A binder for this bacterial four-helix bundle protein has to suit a mixed surface. The site runs mostly along helices, where aromatic and aliphatic side chains lie among small, polar and charged ones. The chemical problem is to cover the nonpolar parts without stripping water from polar groups that then find no partner.

The target sequence is MMITQNANVKSQNMNLNPKTDLRYRSYLFSIEVIKFINTLPDKKVYWVIVDQLLRCATSIGANIVEAKSASSRKDFIKFYEIALKSANETKYWLALLRDATEADKSRIAVLLNEVEEISKMLGSSVITLKNKKF

The starting design, an 84-residue minibinder, is MSLKEKVKKALDEIEEAIESGEFDEEGMSEEIKEALKILIKFLKKMKDYKEALKTALWIKEMFKDILPNNPKKQKKFLKALKEL

Modelled complex:
């Protein structure tokens, strides 16, 4: 469970913890994805994969931020579900890079571990929100 | 204003912030600037303007509130990320 029962939600006012603030954690993840993409050779094998990876990786954070503007609990959950879908798509494209190209597998493993943690947090949040029915 | 025009406006504002050097003294690294330029170029070519706008607005929020105005927070978050 990513959300602890005794609310390890920090009572710290404006201090953001990347382990608990998905907005900031997803932003840093996207920066790392972009930095990784920038190391890849400019070859056709990478072009489609890079395009899809960049789209879905950045969509994670974009939808988390969109959730903050939601006018209802249902809309908030929906944006988190879209973010979760985007995280799962990101795993797919990272795995394709790992398995079908000569991209740096150790860098990809780090990115896969991070997006897996982000997806677990999103999934746990969705389950928790749905279980608190209205 | 059309979604296409909203996207262009948002991306122009992000580019102006980068080019002005406003965030250079705040500790924005050359690697982060380069990553953002790549993302802006990608967003300018997106046909899904609703998705592009979401991403552009997300970048603007991160600029204004979290990263460029506090290099100590940036270092703290990067350090915490390495512990994951």
């Amino acid at each position: 469970m990513m959300i602890t029962q005794n609310a390890n939600v920090k009572s710290q006012n404006m201090n953001l913890n990347p382990k608990t603030d998905l907005r900031y954690r997803s932003y840093l993840f996207s920066i790392e994805v972009i930095k990784f993409i920038n190391t890849l050779p400019d070859k056709k094998v990478y072009w489609v994969i890079v395009d899809q990876l960049l789209r879905c990786a950045t969509s994670i954070g974009a939808n988390i931020v969109e959730a903050k503007s939601a006018s209802s609990r249902k809309d908030f959950i929906k944006f988190y579900e879209i973010a979760l879908k985007s995280a799962n798509e990101t795993k797919y494209w990272l795995a394709l890079l790992r398995d079908a190209t000569e991209a740096d597998k150790s860098r990809i493993a780090v990115l896969l571990n991070e997006v897996e943690e982000i997806s677990k947090m999103l999934g746990s949040s969705v389950i928790t929100l749905k279980n608190k029915k209205f | 204003m059309s979604l296409k025009e909203k996207v262009k406006k948002a991306l122009d504002e992000i580019e102006e912030a980068i080019e002005s050097g406003e965030f250079d003294e705040e500790g924005m690294s050359e690697e982060i600037k380069e990553a953002l330029k790549i993302l802006i170029k990608f967003l300018k070519k997106m046909k899904d303007y609703k998705e592009a706008l979401k991403t552009a607005l997300w970048i603007k929020e991160m600029f204004k509130d979290i990263l460029p105005n506090n290099p100590k927070k940036q270092k703290k978050f990067l350090k915490a990320l390495k512990e994951l």

Nothing here has been measured: structures and outcomes alike come from computation. Each candidate is made from the parent sequence, meaning the best design up to that point.

The first candidate combines I32A in binder helix 2 with W58E in helix 3, and computed binding goes down. Both mutations remove hydrophobic bulk. Neither this candidate nor the starting design can be placed reliably on the target, so contacts offer no explanation.

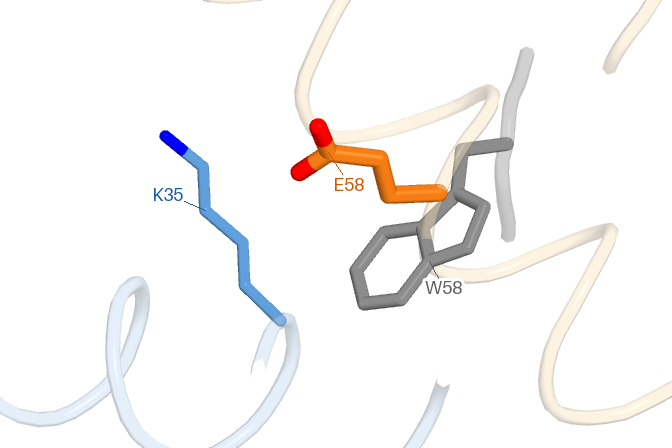
W58E near target Lys35, with the old binder laid onto the new pose; in close-ups the old side chain is gray, the new one orange and target residues blue. Throughout, dashed lines are the polar contacts of just the one model drawn; only those that persist from model to model count as bonds in the text.

Pairing W58E with F42Q, which turns a helix 2 ring into a polar amide, also comes out behind in the prediction. The docking remains uncertain, and the effects of the two mutations cannot be separated.

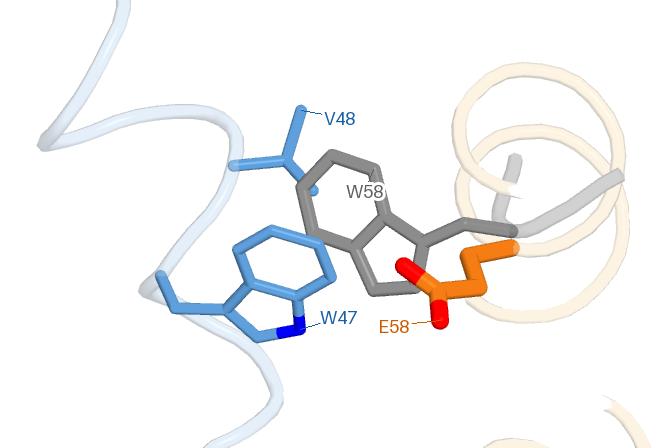
W58E near target Trp47 and Val48, with the old binder laid onto the new pose.

With F42V alone, the modelled interaction gets weaker. Valine is hydrophobic but smaller and less suited to a helix than phenylalanine. Either difference could matter, though there is no dependable complex to inspect.

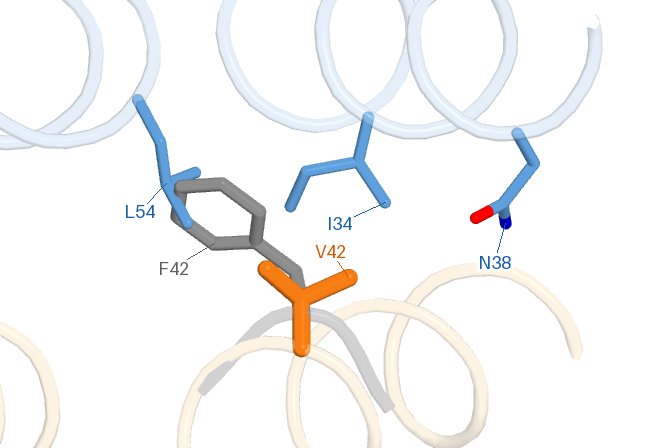
F42V near target Ile34, Asn38 and Leu54, with the old binder overlaid on the new pose.

K54F replaces a charge in binder helix 3 with an aromatic ring, and computed binding goes down. The added nonpolar surface produces no well-defined docking, and the starting design remains the parent sequence.

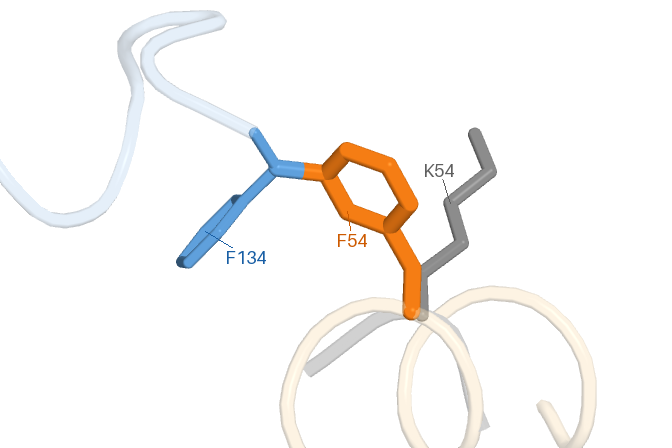
K54F near target Phe134, with the old binder overlaid on the new pose.

With M62I and I66L together in helix 3, computed binding goes up sharply, and the binder now has a defined position. Its Ile62 rests against target Arg23, Tyr24 and Tyr27, while its Leu66 meets Leu16 in a target loop. Both swaps preserve hydrophobic character, which suggests a gain in shape fit, although neither can take the credit alone. This candidate becomes the parent sequence, carrying both mutations forward.

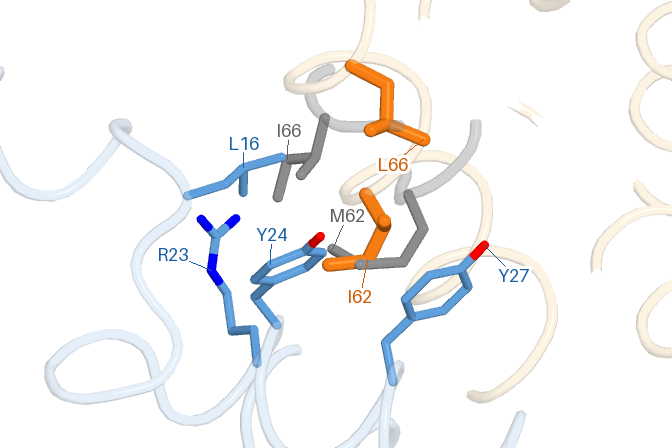
M62I and I66L with target Leu16, Arg23, Tyr24 and Tyr27.

W58F makes the modelled interaction much weaker. In the parent sequence, Trp58 donates a hydrogen bond to the backbone of target Arg23 and lies across target Ser26, Tyr27, Thr58, Gly61, Ala62 and Val65, where small residues leave room for a broad ring. Phenylalanine has no donor and no longer reaches Ser26 or Thr58. The binder shifts, and its Ile59, Ile62 and Asp65 lose contact with target Tyr27, Tyr24 and Leu16, respectively. The indole's size and its NH group probably both contribute.

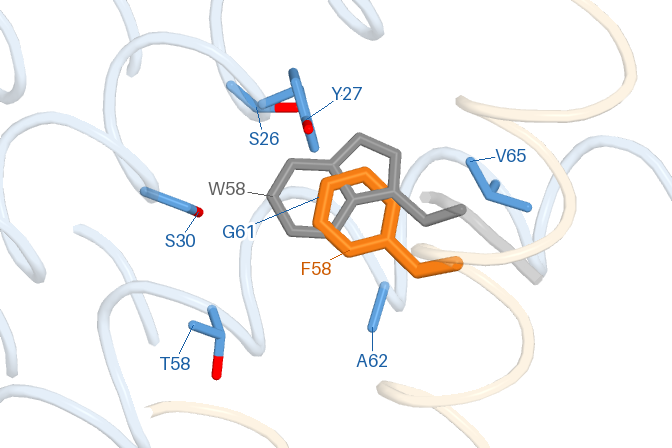
W58F with target Ser26, Tyr27, Ser30, Thr58, Gly61, Ala62 and Val65.

E61D shortens a helix 3 acid by one carbon and comes out far behind in the prediction. Aspartate keeps the glutamate's salt bridges to target Arg23 and Lys68 and adds contact with target Val65, so local contacts do not explain the loss. The binder moves, however, gaining contacts at target Ser30 and Tyr24 while its Ile32 leaves target Ile31 and its Ile59 leaves target Tyr27. Holding the same bridges with a shorter arm may compromise the wider fit.

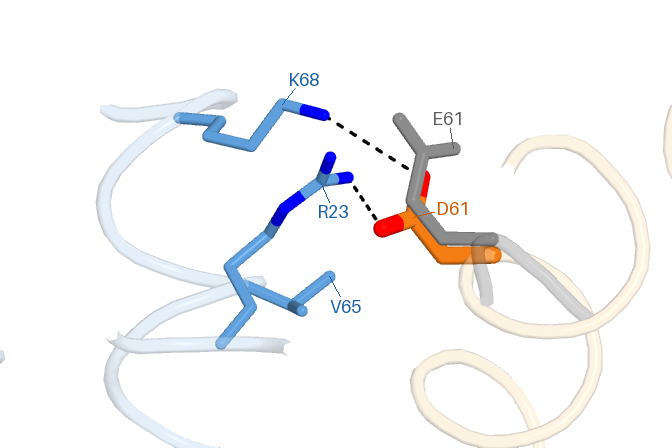
E61D with target Arg23, Val65 and Lys68.

When W58Q is combined with L66V, computed binding goes down steeply and the docking becomes uncertain. Glutamine can donate a hydrogen bond but lacks the indole's broad face, and valine has less reach than the leucine that meets target Leu16. Either change could be responsible.

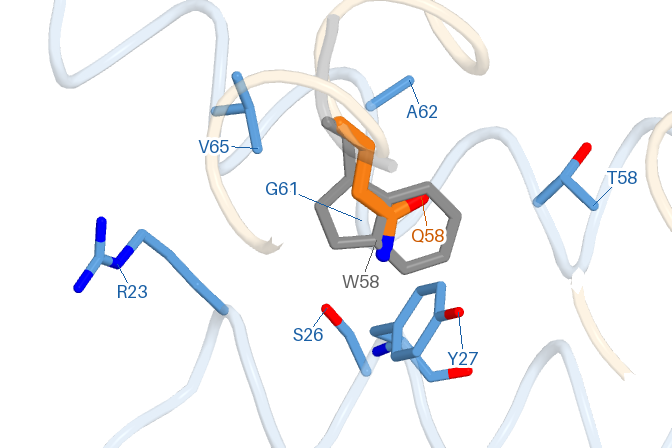
W58Q with target Arg23, Ser26, Tyr27, Thr58, Gly61, Ala62 and Val65.

E31V, in helix 2, leaves the modelled interaction far weaker. Binder Glu31 lies alongside target Lys35 and forms a salt bridge with it, whereas the valine candidate has no reliable placement. Loss of the charge pair is a plausible cause, perhaps compounded by valine's low helix propensity.

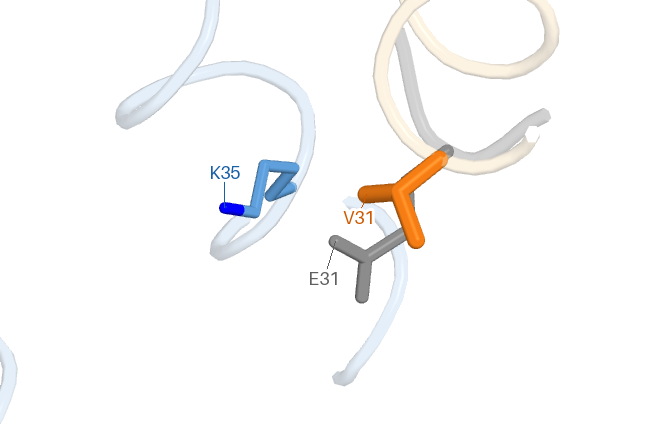
E31V with target Lys35.

I38S, further along helix 2, falls far behind in the prediction. Isoleucine sits against target Ile34 and Asn38, while serine offers only a hydrogen bond to Asn38. As the binder shifts, its Trp58 trades the backbone hydrogen bond to target Arg23 for one to target Gly61, and its Ile59 leaves target Tyr27. The new polar contact apparently cannot repay the lost packing.

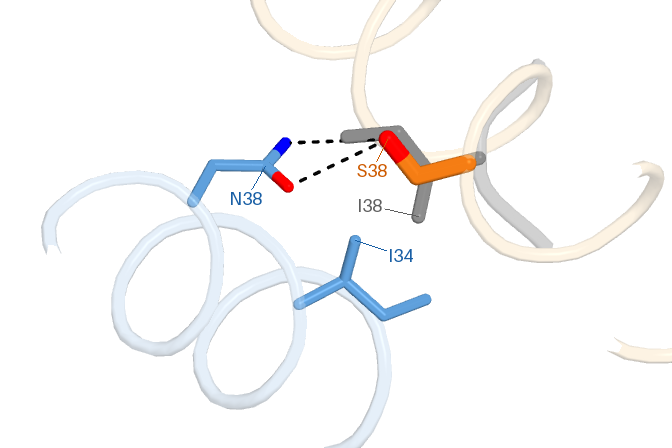
I38S with target Ile34 and Asn38.

With E31Q and L36I, both in helix 2, computed binding goes down by a large margin. Neutral glutamine only grazes target Lys35, and isoleucine brushes target Tyr27 and Ile31 where leucine sat firmly against Ile31. The binder repositions, picking up contacts at target Leu54 and Ser30 but losing others, including the hydrogen bond from its Trp58. Both conservative swaps loosen a contact, and their separate costs are unknown.

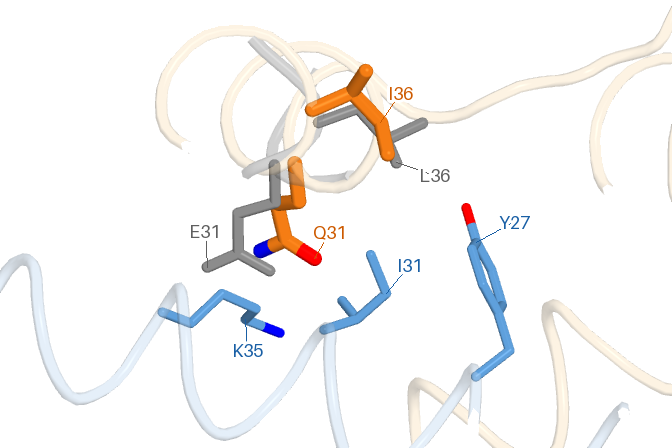
E31Q and L36I with target Tyr27, Ile31 and Lys35.

W58I greatly weakens the modelled interaction, and no trustworthy complex remains. A compact, branched side chain cannot hydrogen bond to target Arg23 and is unlikely to span the patch from target Tyr27 to Val65. Hydrophobicity alone seems insufficient here.

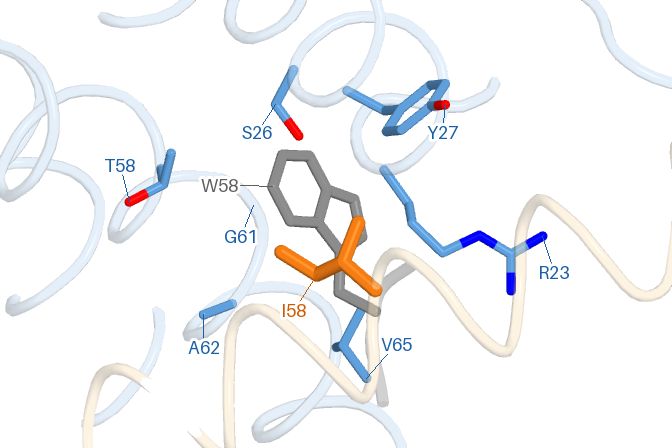
W58I with target Arg23, Ser26, Tyr27, Thr58, Gly61, Ala62 and Val65.

I62E comes out far behind in the prediction, with no settled docking. Binder Ile62 nestles among target Arg23, Tyr24 and Tyr27. An acid might seem a good partner for that arginine, but burying a charge beside two aromatic rings probably costs more than any pairing returns.

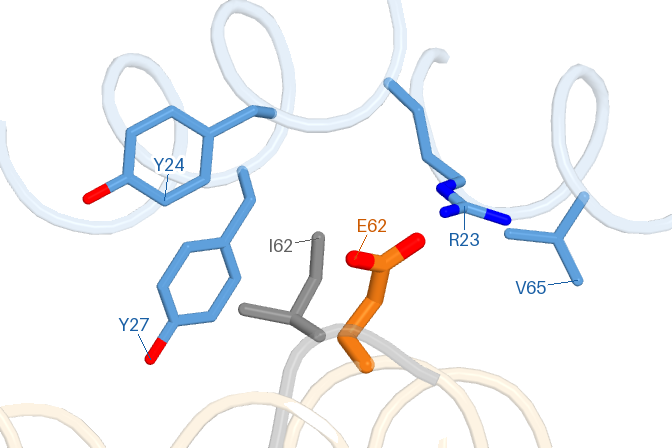
I62E with target Arg23, Tyr24, Tyr27 and Val65.

L39I with W58L sends computed binding far down and leaves the binder's position unresolved. In the parent sequence, Leu39 of helix 2 touches target Ile34 and Thr58, bordering the tryptophan's patch. Losing the indole could account for the result, as the single mutations at binder position 58 suggest, so L39I cannot be judged separately.

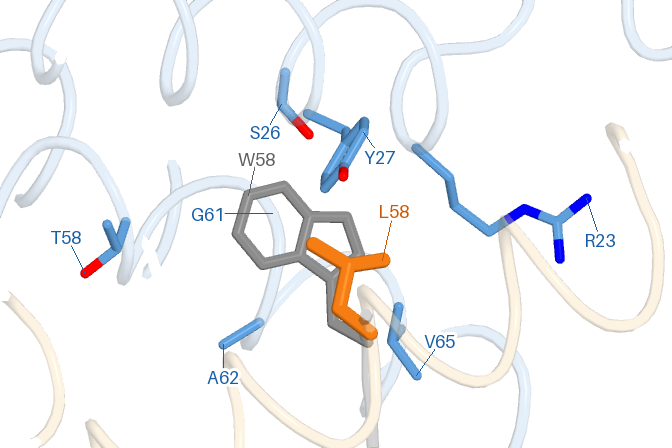
W58L with target Arg23, Ser26, Tyr27, Thr58, Gly61, Ala62 and Val65.

With I38H, the modelled interaction gets much weaker and the complex is no longer well defined. A flat, polar ring replaces the aliphatic side chain against target Ile34 and Asn38. Together with I38S, this suggests a preference for nonpolar packing that neither a small nor a large polar residue satisfies.

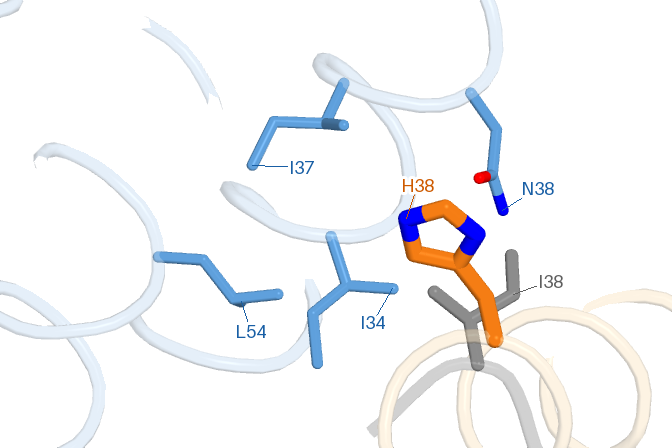
I38H with target Ile34, Ile37, Asn38 and Leu54.

E61R reverses a charge, and computed binding drops steeply. The glutamate bridges target Arg23 and Lys68, both of which would be expected to repel arginine. Consistent with that, the candidate finds no dependable placement.

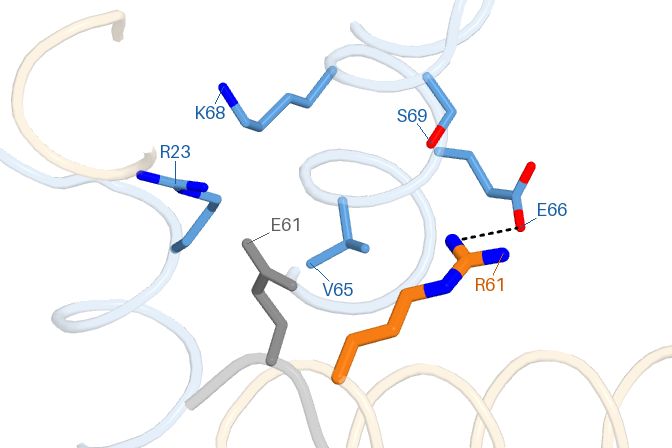
E61R with target Arg23, Val65, Glu66, Lys68 and Ser69.

I32E puts an acid into helix 2 and comes out ahead in the prediction. Isoleucine touches only target Ile31. With a shift of the binder, glutamate keeps that contact, lies against target Tyr27 and hydrogen bonds to it. Its methylene groups probably preserve the packing while its carboxylate adds a polar partner for the tyrosine. The mutation is kept.

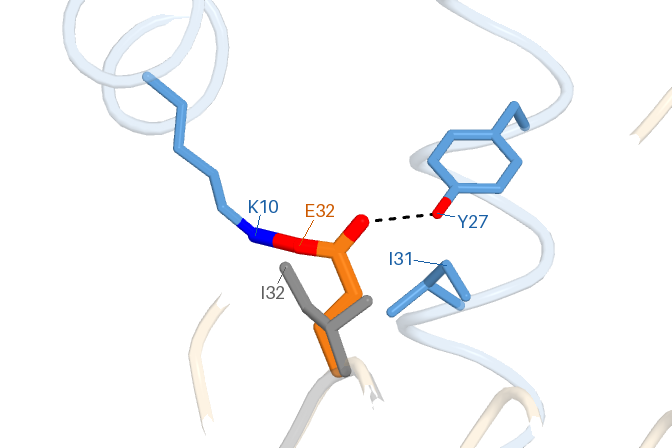
I32E with target Lys10, Tyr27 and Ile31.

That candidate, carrying I32E, M62I and I66L, is the best overall and stands far ahead of the starting design in predicted binding. Its sequence is MSLKEKVKKALDEIEEAIESGEFDEEGMSEEEKEALKILIKFLKKMKDYKEALKTALWIKEIFKDLLPNNPKKQKKFLKALKEL

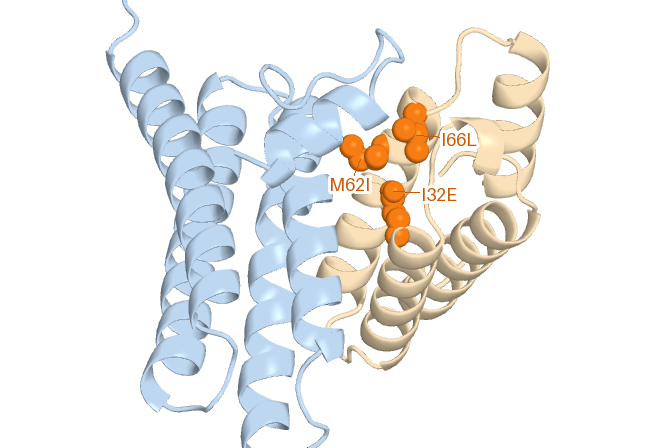
The whole final complex, with the target pale blue, the binder pale orange and the side chains that differ from the start as orange spheres.

The predictions favor a binder that lays two helices across target Tyr27 and its neighbors. On helix 3, they call for tryptophan at position 58, which combines a broad ring with a hydrogen bond to the target backbone. Isoleucine at 62 and leucine at 66 are favored as a pair, covering the target tyrosines and Leu16. On helix 2, they favor nonpolar isoleucine at 38 against target Ile34. Binder Leu36, Leu39 and Phe42 extend that hydrophobic face, with Phe42 meeting target Asp51, Leu54 and Arg55, though their individual roles are less well established.

Around this core, the models prefer glutamate where it has a specific partner: binder position 31 with target Lys35, 32 with target Tyr27, and 61 with target Arg23 and Lys68. They argue against smaller side chains at binder position 58, polar ones at 38, an acid at 62, loss of the acid at 31, and a shorter or positive side chain at 61. Even conservative swaps deserve caution, because several move the whole modelled binder and cost contacts well away from the mutation.